The binder covered a patch of an NlpC/P60 family protein from Aestuariibius insulae where the start of the chain lies beside a small group of strands and their flanking loops. This surface mixed exposed nonpolar side chains with acidic and basic ones, and the helical minibinder met it mainly with its first two helices.

Target sequence: MWTADYIGWPFAEGGRSRAGIDCLGLYLLLNRERLGSTLPDLACTRAQAVRRRLVDAERAHWQAVDPVRIREGDLILMQAAGHLAHVGYAVDAVWMLHIEDDLGSRMARHGEHPIVSRIEGIYRYAA

Starting binder sequence: NKKKKKKKKKALKEIFREIVEYFKENEPTEEEAYILFRAFEIAVEVVLGETPLEKFRKLYKKAAKNKKLADLVDRILELLEEVVKSQ

Modelled complex:
């Protein structure tokens, strides 16, 4: 089960490795390691409003996805405190992998409370 | 307040660390991994006061068939009981 390799990673704002990673970093790393996709970094090296960058990038490459069609590698955009965005990696129709705080990276069900009520949109990259 | 939030966060860190160690030391089946992912989800809800502890006890019944998994889930239950009592 491949997801076990990505559980328990430490949080670091702007981090992009196993030594410390943030929500966007984990999403990008999983696309690279799982799907062989090197996606453009939607934010600089610091946590910023990912929502704004998705809106700008949507004009070129990111397609909105109906939740019933979610699949591995889709980006799950969620609300976070203080008008910030949070990002999760879709694992399958039920689960996502994400890291939100210093508890560490973990699995959560994207179709259930409290995750489902936080979702602002689901997106898929089209090169 | 800050002291209660810090205590809840510490409890969740300990629970999660135990789960991660179980994955490192064992090769859980998909069913066992599902129980562990669900255990952490429910633990968060219980610690935050969003869900009664009884929801976690139902998961414990599912884990009882595997001794190592049942022992881990029982340790998590004990931690949750302490948090609930201190609320």
């Amino acid at each position: 089960m491949w997801t076990a390799d990505y559980i328990g990673w430490p949080f670091a704002e702007g981090g992009r490795s196993r030594a410390g990673i943030d929500c966007l970093g984990l999403y990008l790393l999983l696309n690279r390691e799982r799907l062989g996709s090197t996606l453009p970094d939607l934010a600089c090296t610091r946590a910023q409003a990912v929502r704004r960058r998705l809106v700008d990038a949507e004009r070129a490459h990111w397609q909105a996805v109906d939740p019933v069609r979610i699949r591995e590698g889709d980006l799950i955009l969620m609300q976070a405190a203080g008008h910030l965005a949070h990002v999760g990696y879709a694992v399958d129709a039920v689960w996502m992998l994400h890291i939100e705080d210093d508890l560490g990276s973990r699995m959560a069900r994207h179709g259930e409370h409290p995750i489902v009520s936080r979702i602002e949109g689901i997106y898929r990259y089209a090169a | 307040n800050k002291k209660k939030k810090k205590k809840k966060k510490k409890a969740l860190k300990e629970i999660f660390r135990e789960i991660v160690e179980y994955f490192k030391e064992n090769e859980p089946t998909e069913e066992e991994a599902y129980i562990l992912f669900r255990a952490f989800e429910i633990a968060v809800e219980v610690v935050l006061g969003e869900t009664p502890l009884e929801k976690f006890r139902k998961l414990y019944k599912k884990a009882a068939k595997n001794k190592k998994l049942a022992d881990l889930v029982d340790r998590i239950l004990e931690l949750l009981e302490e948090v609930v009592k201190s609320q």

All structures and binding effects described here were predicted by a model, and none is an experimental result. Each mutant was built on the best design so far, called the baseline, and compared with it. Changes always refer to the binder.

## Mutant 1

The first mutant carried L12→F/E41→F/E50→Y. E41, on helix 2, had lain against target W95 and A108 and held target R109 through a salt bridge and a hydrogen bond to its backbone. L12, on helix 1, had only grazed target L103, as the loop residue E50 had target H113.

The mutant scored far below the baseline, and the model could not place it reliably. Phenylalanine can reproduce neither polar interaction of E41, a plausible cause, although the other changes may have contributed.

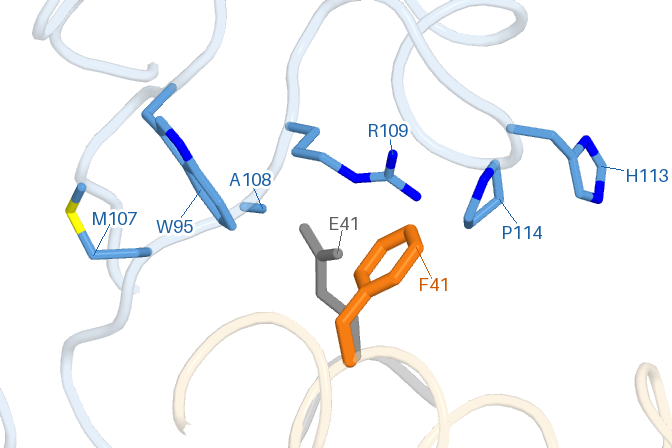
E41→F overlaid on the starting pose near target W95, A108 and R109, with the old side chain gray, the new one orange and target residues blue. Throughout, dashed lines are the polar contacts of just the one model drawn; the text goes by what most predictions agree on, which may be fewer bonds.

## Mutant 2

K13→G/F23→V altered helix 1. K13 had paired with target D102 and rested on target L103, while F23 had covered target A4.

This was a much poorer predicted binder, with no dependable pose. Glycine removes the charge and tends to destabilize helices, and valine has less reach than phenylalanine, so either could have been responsible.

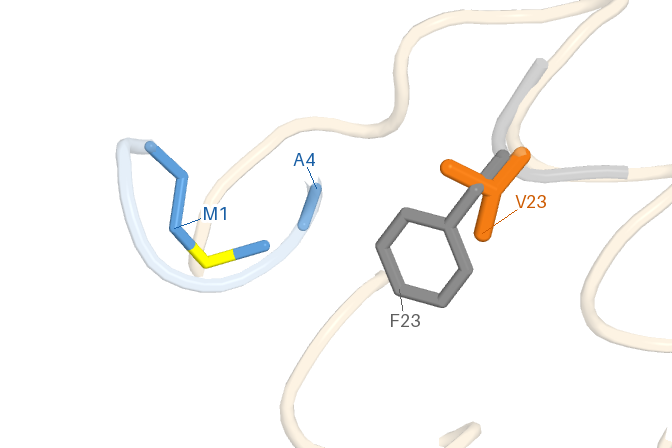
F23→V overlaid on the starting pose, beside target M1 and A4.

## Mutant 3

K13→R/V20→Q/F23→Y revisited those positions and added V20, which had lightly touched target I7 and G8.

By the model, the mutant was less likely to bind, and its placement was uncertain. The positive charge and aromatic ring were both retained, so the cost may have come from their altered shapes or from polar groups facing a largely nonpolar patch.

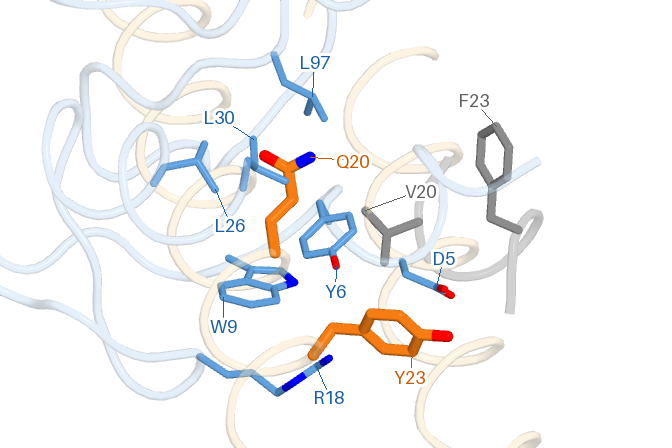
F23→Y and V20→Q overlaid on the starting pose, with target residues including D5, Y6, W9 and R18.

## Mutant 4

In F16→L/F23→K, both changes replaced rings on helix 1. F16 had spread across target I7, G8, L103, G104 and R106, and F23 had sat on target A4.

The pair was predicted to be strongly deleterious, and no trustworthy complex emerged. A charged lysine is a poor partner for an alanine methyl group, but this mutant alone could not separate that effect from the smaller side chain at 16.

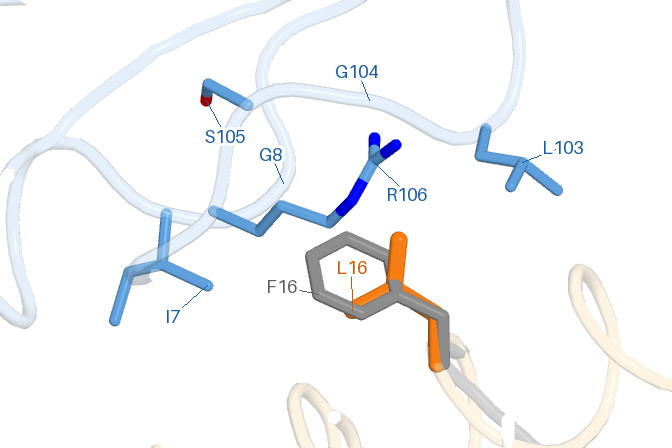
F16→L overlaid on the starting pose, among target I7, G8 and L103 to R106.

## Mutant 5

F40→Y/E41→R changed neighbors on helix 2. F40 had leaned on target R106, and E41 had been the charge partner of target R109.

The changes were expected to hurt badly and left the binding mode unresolved. Arginine at 41 would turn an attraction to target R109 into repulsion, a likelier explanation than the added hydroxyl at 40.

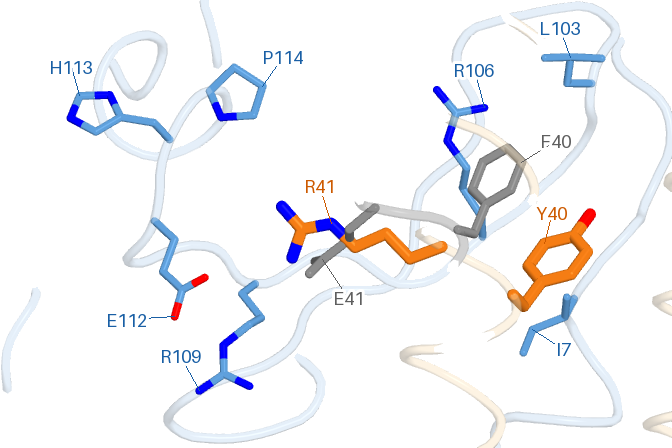
E41→R and F40→Y, with target residues including R106, R109 and E112.

## Mutant 6

K13→M/E50→S replaced the lysine paired with target D102 and the glutamate at the edge of target H113.

The result scored below the baseline, again without a credible pose. Methionine keeps a long nonpolar chain but cannot form a salt bridge, which may have mattered; the part played by serine was unknown.

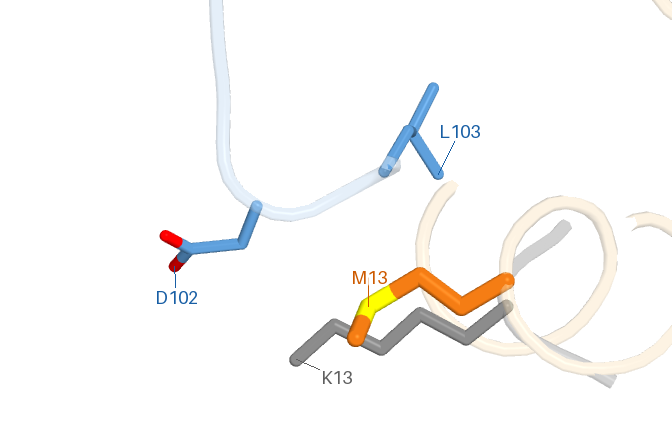
K13→M beside target D102 and L103.

## Mutant 7

F37→W/E45→Q lay on helix 2. F37 had nestled among target I7, W95 and M107, whereas E45 had just reached target H113 and P114.

The mutant was a poorer predicted binder and could not be docked with confidence. Tryptophan may have been too large for the site. None of the changes so far was kept.

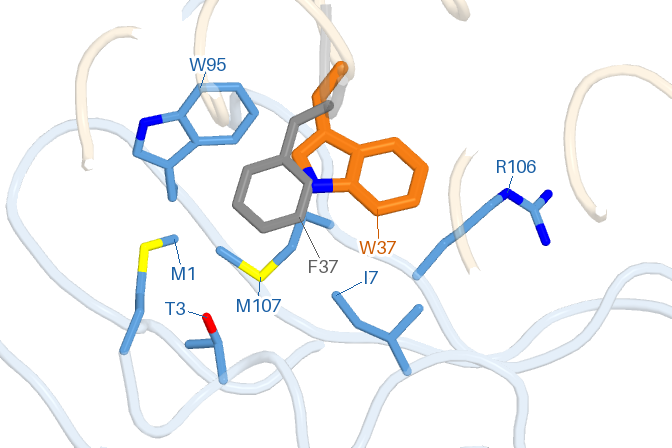
F37→W among target T3, I7, W95 and M107.

## Mutant 8

F16→L/R38→E combined a change on each interface helix. F16 had covered target I7, G8 and the stretch around target G104. R38 had rested on target W95 and R109, bringing two positive charges close together.

This mutant scored far above the baseline and replaced it. E38 formed a salt bridge with target R109, and L16 still packed against target I7, G8 and G104. Binder Y34 also gained target M107, and F37 gained target T3. Exchanging repulsion for attraction was the likeliest cause, although R38→E was never tested alone. The success of L16 here also cast suspicion on F23→K in mutant 4.

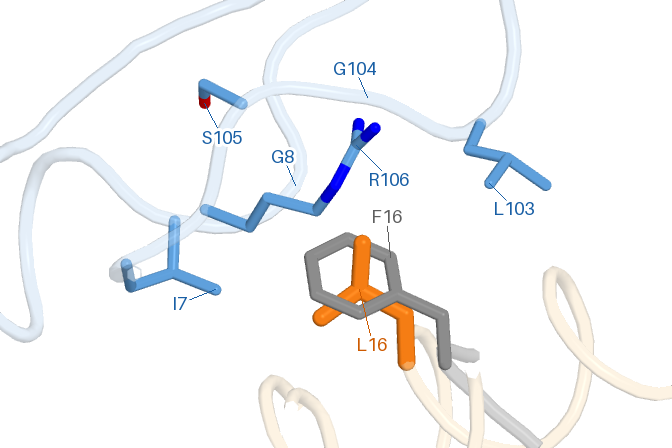
F16→L among target I7, G8 and L103 to R106.

## Mutant 9

L16→N/Y34→Q/E45→Q introduced three amides. L16 had packed on target I7, G8 and G104, and Y34 on target M1, W95 and M107, while E45 had skimmed target H113 and P114.

Together they were predicted to be deleterious. N16 and Q34 made only glancing contacts, though Q45 hydrogen-bonded to the backbone of target H113 and lay against target P114. The lost nonpolar packing apparently outweighed that gain.

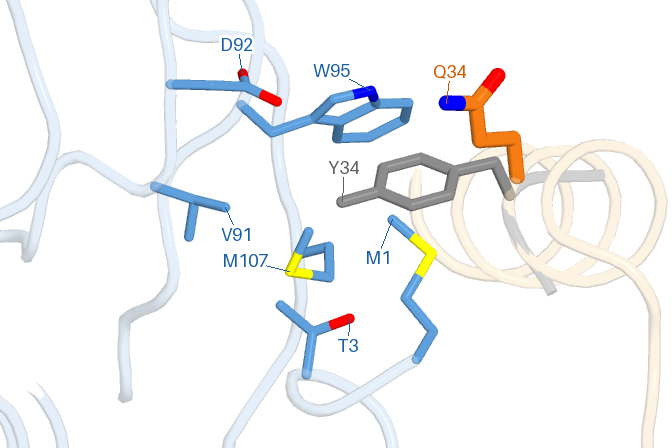
Y34→Q near target M1, W95 and M107.

## Mutant 10

L12→F/E45→M acted at the margins, where L12 had rested on target L103 and E45 had brushed target H113 and P114.

The model judged this mutant far less likely to bind. Yet F12 still met target L103, and M45 settled onto target H113 and P114, so the contacts did not explain the decline.

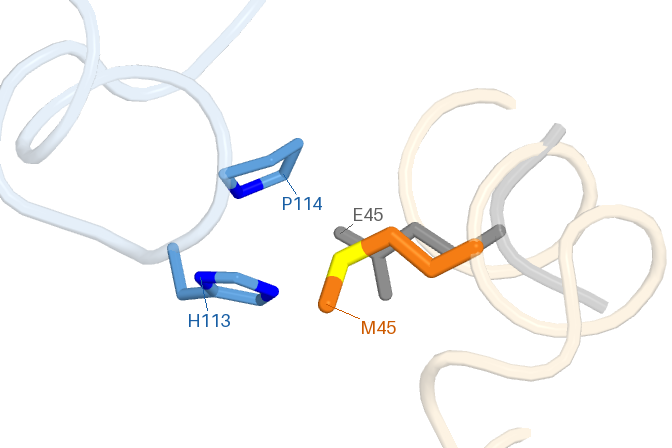
E45→M beside target H113 and P114.

## Mutant 11

K13→E/E41→P replaced the salt-bridge partners of target D102 and R109, respectively. E41 had also hydrogen-bonded to the backbone of target R109.

Predicted binding fell far below the baseline. Both bridges and the hydrogen bond disappeared, the new residues scarcely reached the target, and binder Y34 lost target M107. Glutamate was probably repelled by the acidic loop, while proline could have distorted helix 2.

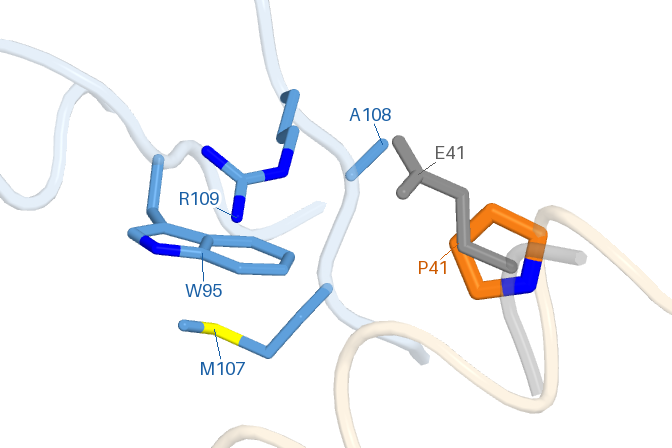
E41→P near target W95, M107, A108 and R109.

## Mutant 12

F37→H/E41→D changed the middle of helix 2. F37 had been surrounded by target T3, I7, W95 and M107, and E41 had engaged target R109.

The mutant was a better predicted binder and became the baseline. H37 preserved the ring's packing and added a hydrogen bond to target T3. D41 kept the interactions with target R109 and also formed a salt bridge with target R106. Elsewhere, binder K9 paired with target D101, F40 reached target L103, and V44 reached target R106. Both changes seemed to add polar partners without sacrificing fit, so neither could take sole credit.

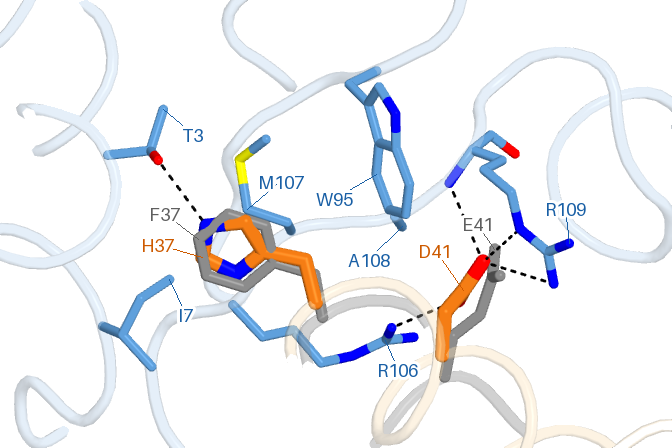
F37→H and E41→D, with target T3, I7, W95 and R106 to R109.

## Mutant 13

Y34→V/F40→V shrank two aromatic residues. Y34 had contacted target M1, W95 and M107, and F40 target L103 and R106.

The combination was predicted to be roughly neutral and was not adopted. V34 made only faint contact, V40 retained target R106, and binder E38 lost its bridge to target R109. Why these losses cost so little was unclear, but neither ring appeared essential in this setting.

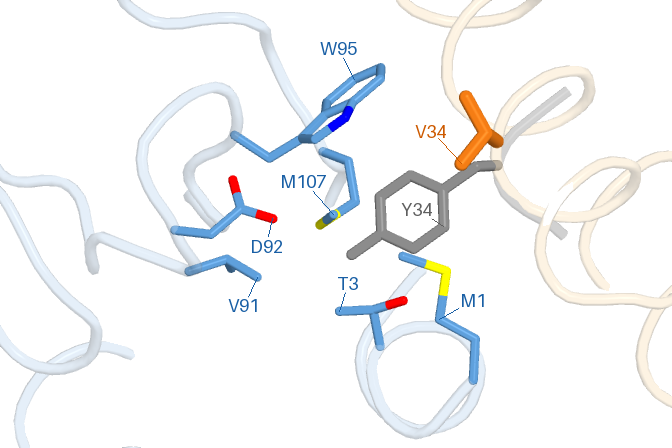
Y34→V near target M1, W95 and M107.

## Mutant 14

Next came A33→V/E45→N/D71→P. A33 had touched target M1, E45 by now formed a salt bridge with target R109, and D71, on helix 4, had no persistent target contact.

These changes were expected to help, and all were carried forward. V33 extended to target A4, N45 lay on target P114, and binder V44 gained target L103, while positions 41 and 45 both lost their bridges to target R109. Improved packing may have compensated, though an indirect effect of P71 could not be excluded.

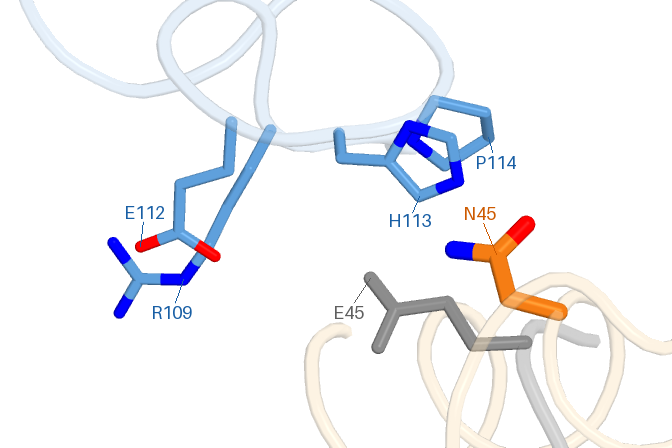
E45→N near target R109, E112, H113 and P114.

## Mutant 15

Y34→V/V44→W moved bulk along helix 2. Y34 had spanned target M1, W95 and M107, and V44 had fitted against target L103 and R106.

The mutant scored below the baseline. V34 kept only target M1, and W44 found no new partners. Binder D41 lost its hydrogen bond to the backbone of target R109, and F23 lost target I7. Since V34 had been tolerated in mutant 13, the tryptophan was the likelier cause, perhaps by wedging the surfaces apart.

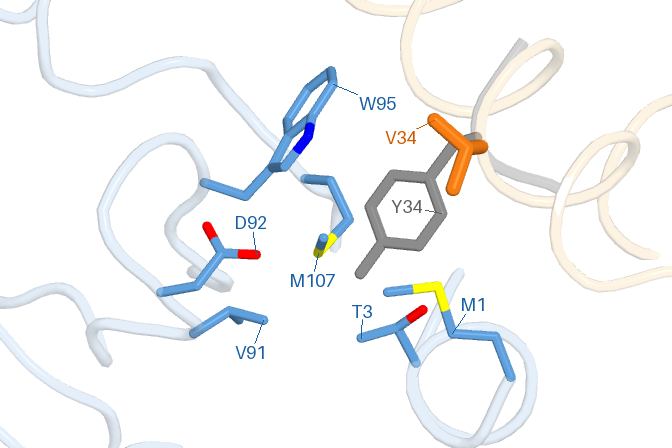
Y34→V with target M1, T3, W95 and M107.

## Mutant 16

L12→P/F23→Y altered helix 1, where L12 had made slight contact with target L103 and F23 had covered target A4 and I7.

It was a much poorer predicted binder. P12 packed on target L103 and Y23 kept the ring's partners, but binder V20 lost target I7 and Y34 lost target M107. Proline may have bent the helix, though a cost from tyrosine, also present in mutant 3, remained possible.

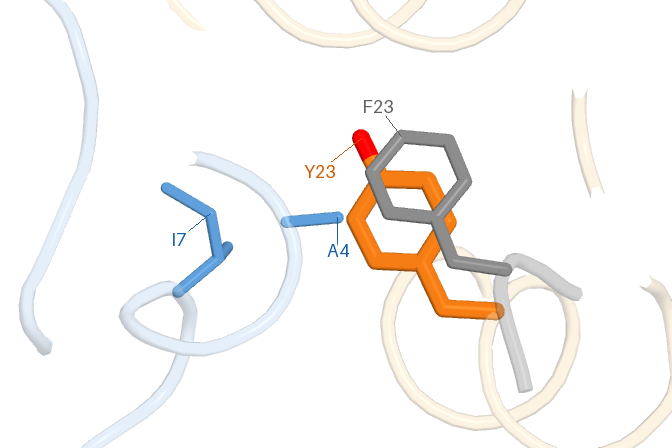
F23→Y beside target A4 and I7.

## The resulting design

Mutant 14 was the best overall, carrying F16→L/A33→V/F37→H/R38→E/E41→D/E45→N/D71→P. It scored far above the starting design, and its interface was modelled with confidence.

Final binder sequence: NKKKKKKKKKALKEILREIVEYFKENEPTEEEVYILHEAFDIAVNVVLGETPLEKFRKLYKKAAKNKKLAPLVDRILELLEEVVKSQ

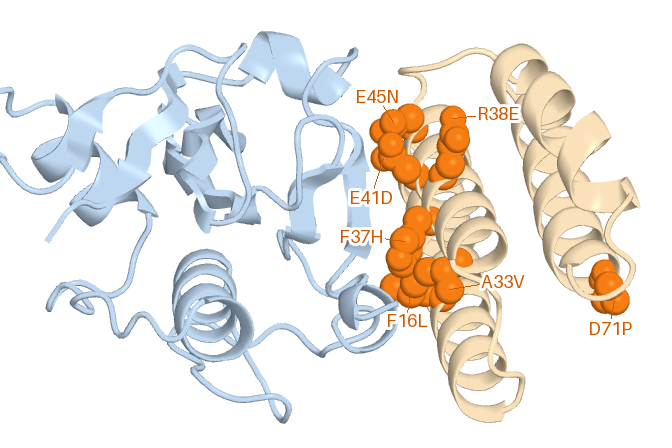
The final complex, with the target pale blue, the binder pale orange and side chains that differ from the start as orange spheres.

## What the predictions favored

The predictions favored acidic residues on helix 2 facing the target's arginines: E38 paired with target R109, and D41 paired with target R106 while hydrogen-bonding to the backbone of target R109. On helix 1 they favored lysines at 9 and 13, facing target D101 and D102.

Between these charged regions, the preferred side chains were modest in size and closely fitted. H37 packed among target I7, W95 and M107 and hydrogen-bonded to target T3. Nonpolar L16, V20, F23 and V33 covered the target's N-terminal stretch, V44 met target L103 and R106, and N45 sat on target P114. The rings at 34 and 40 appeared more negotiable.

Because changes always came in groups, the warnings were inferences. The predictions argued against positive charge near target R109, an acid near target D102, loss of the carboxylate at 41, replacement of F23, larger rings at 12, 37 or 44, and proline within either interface helix.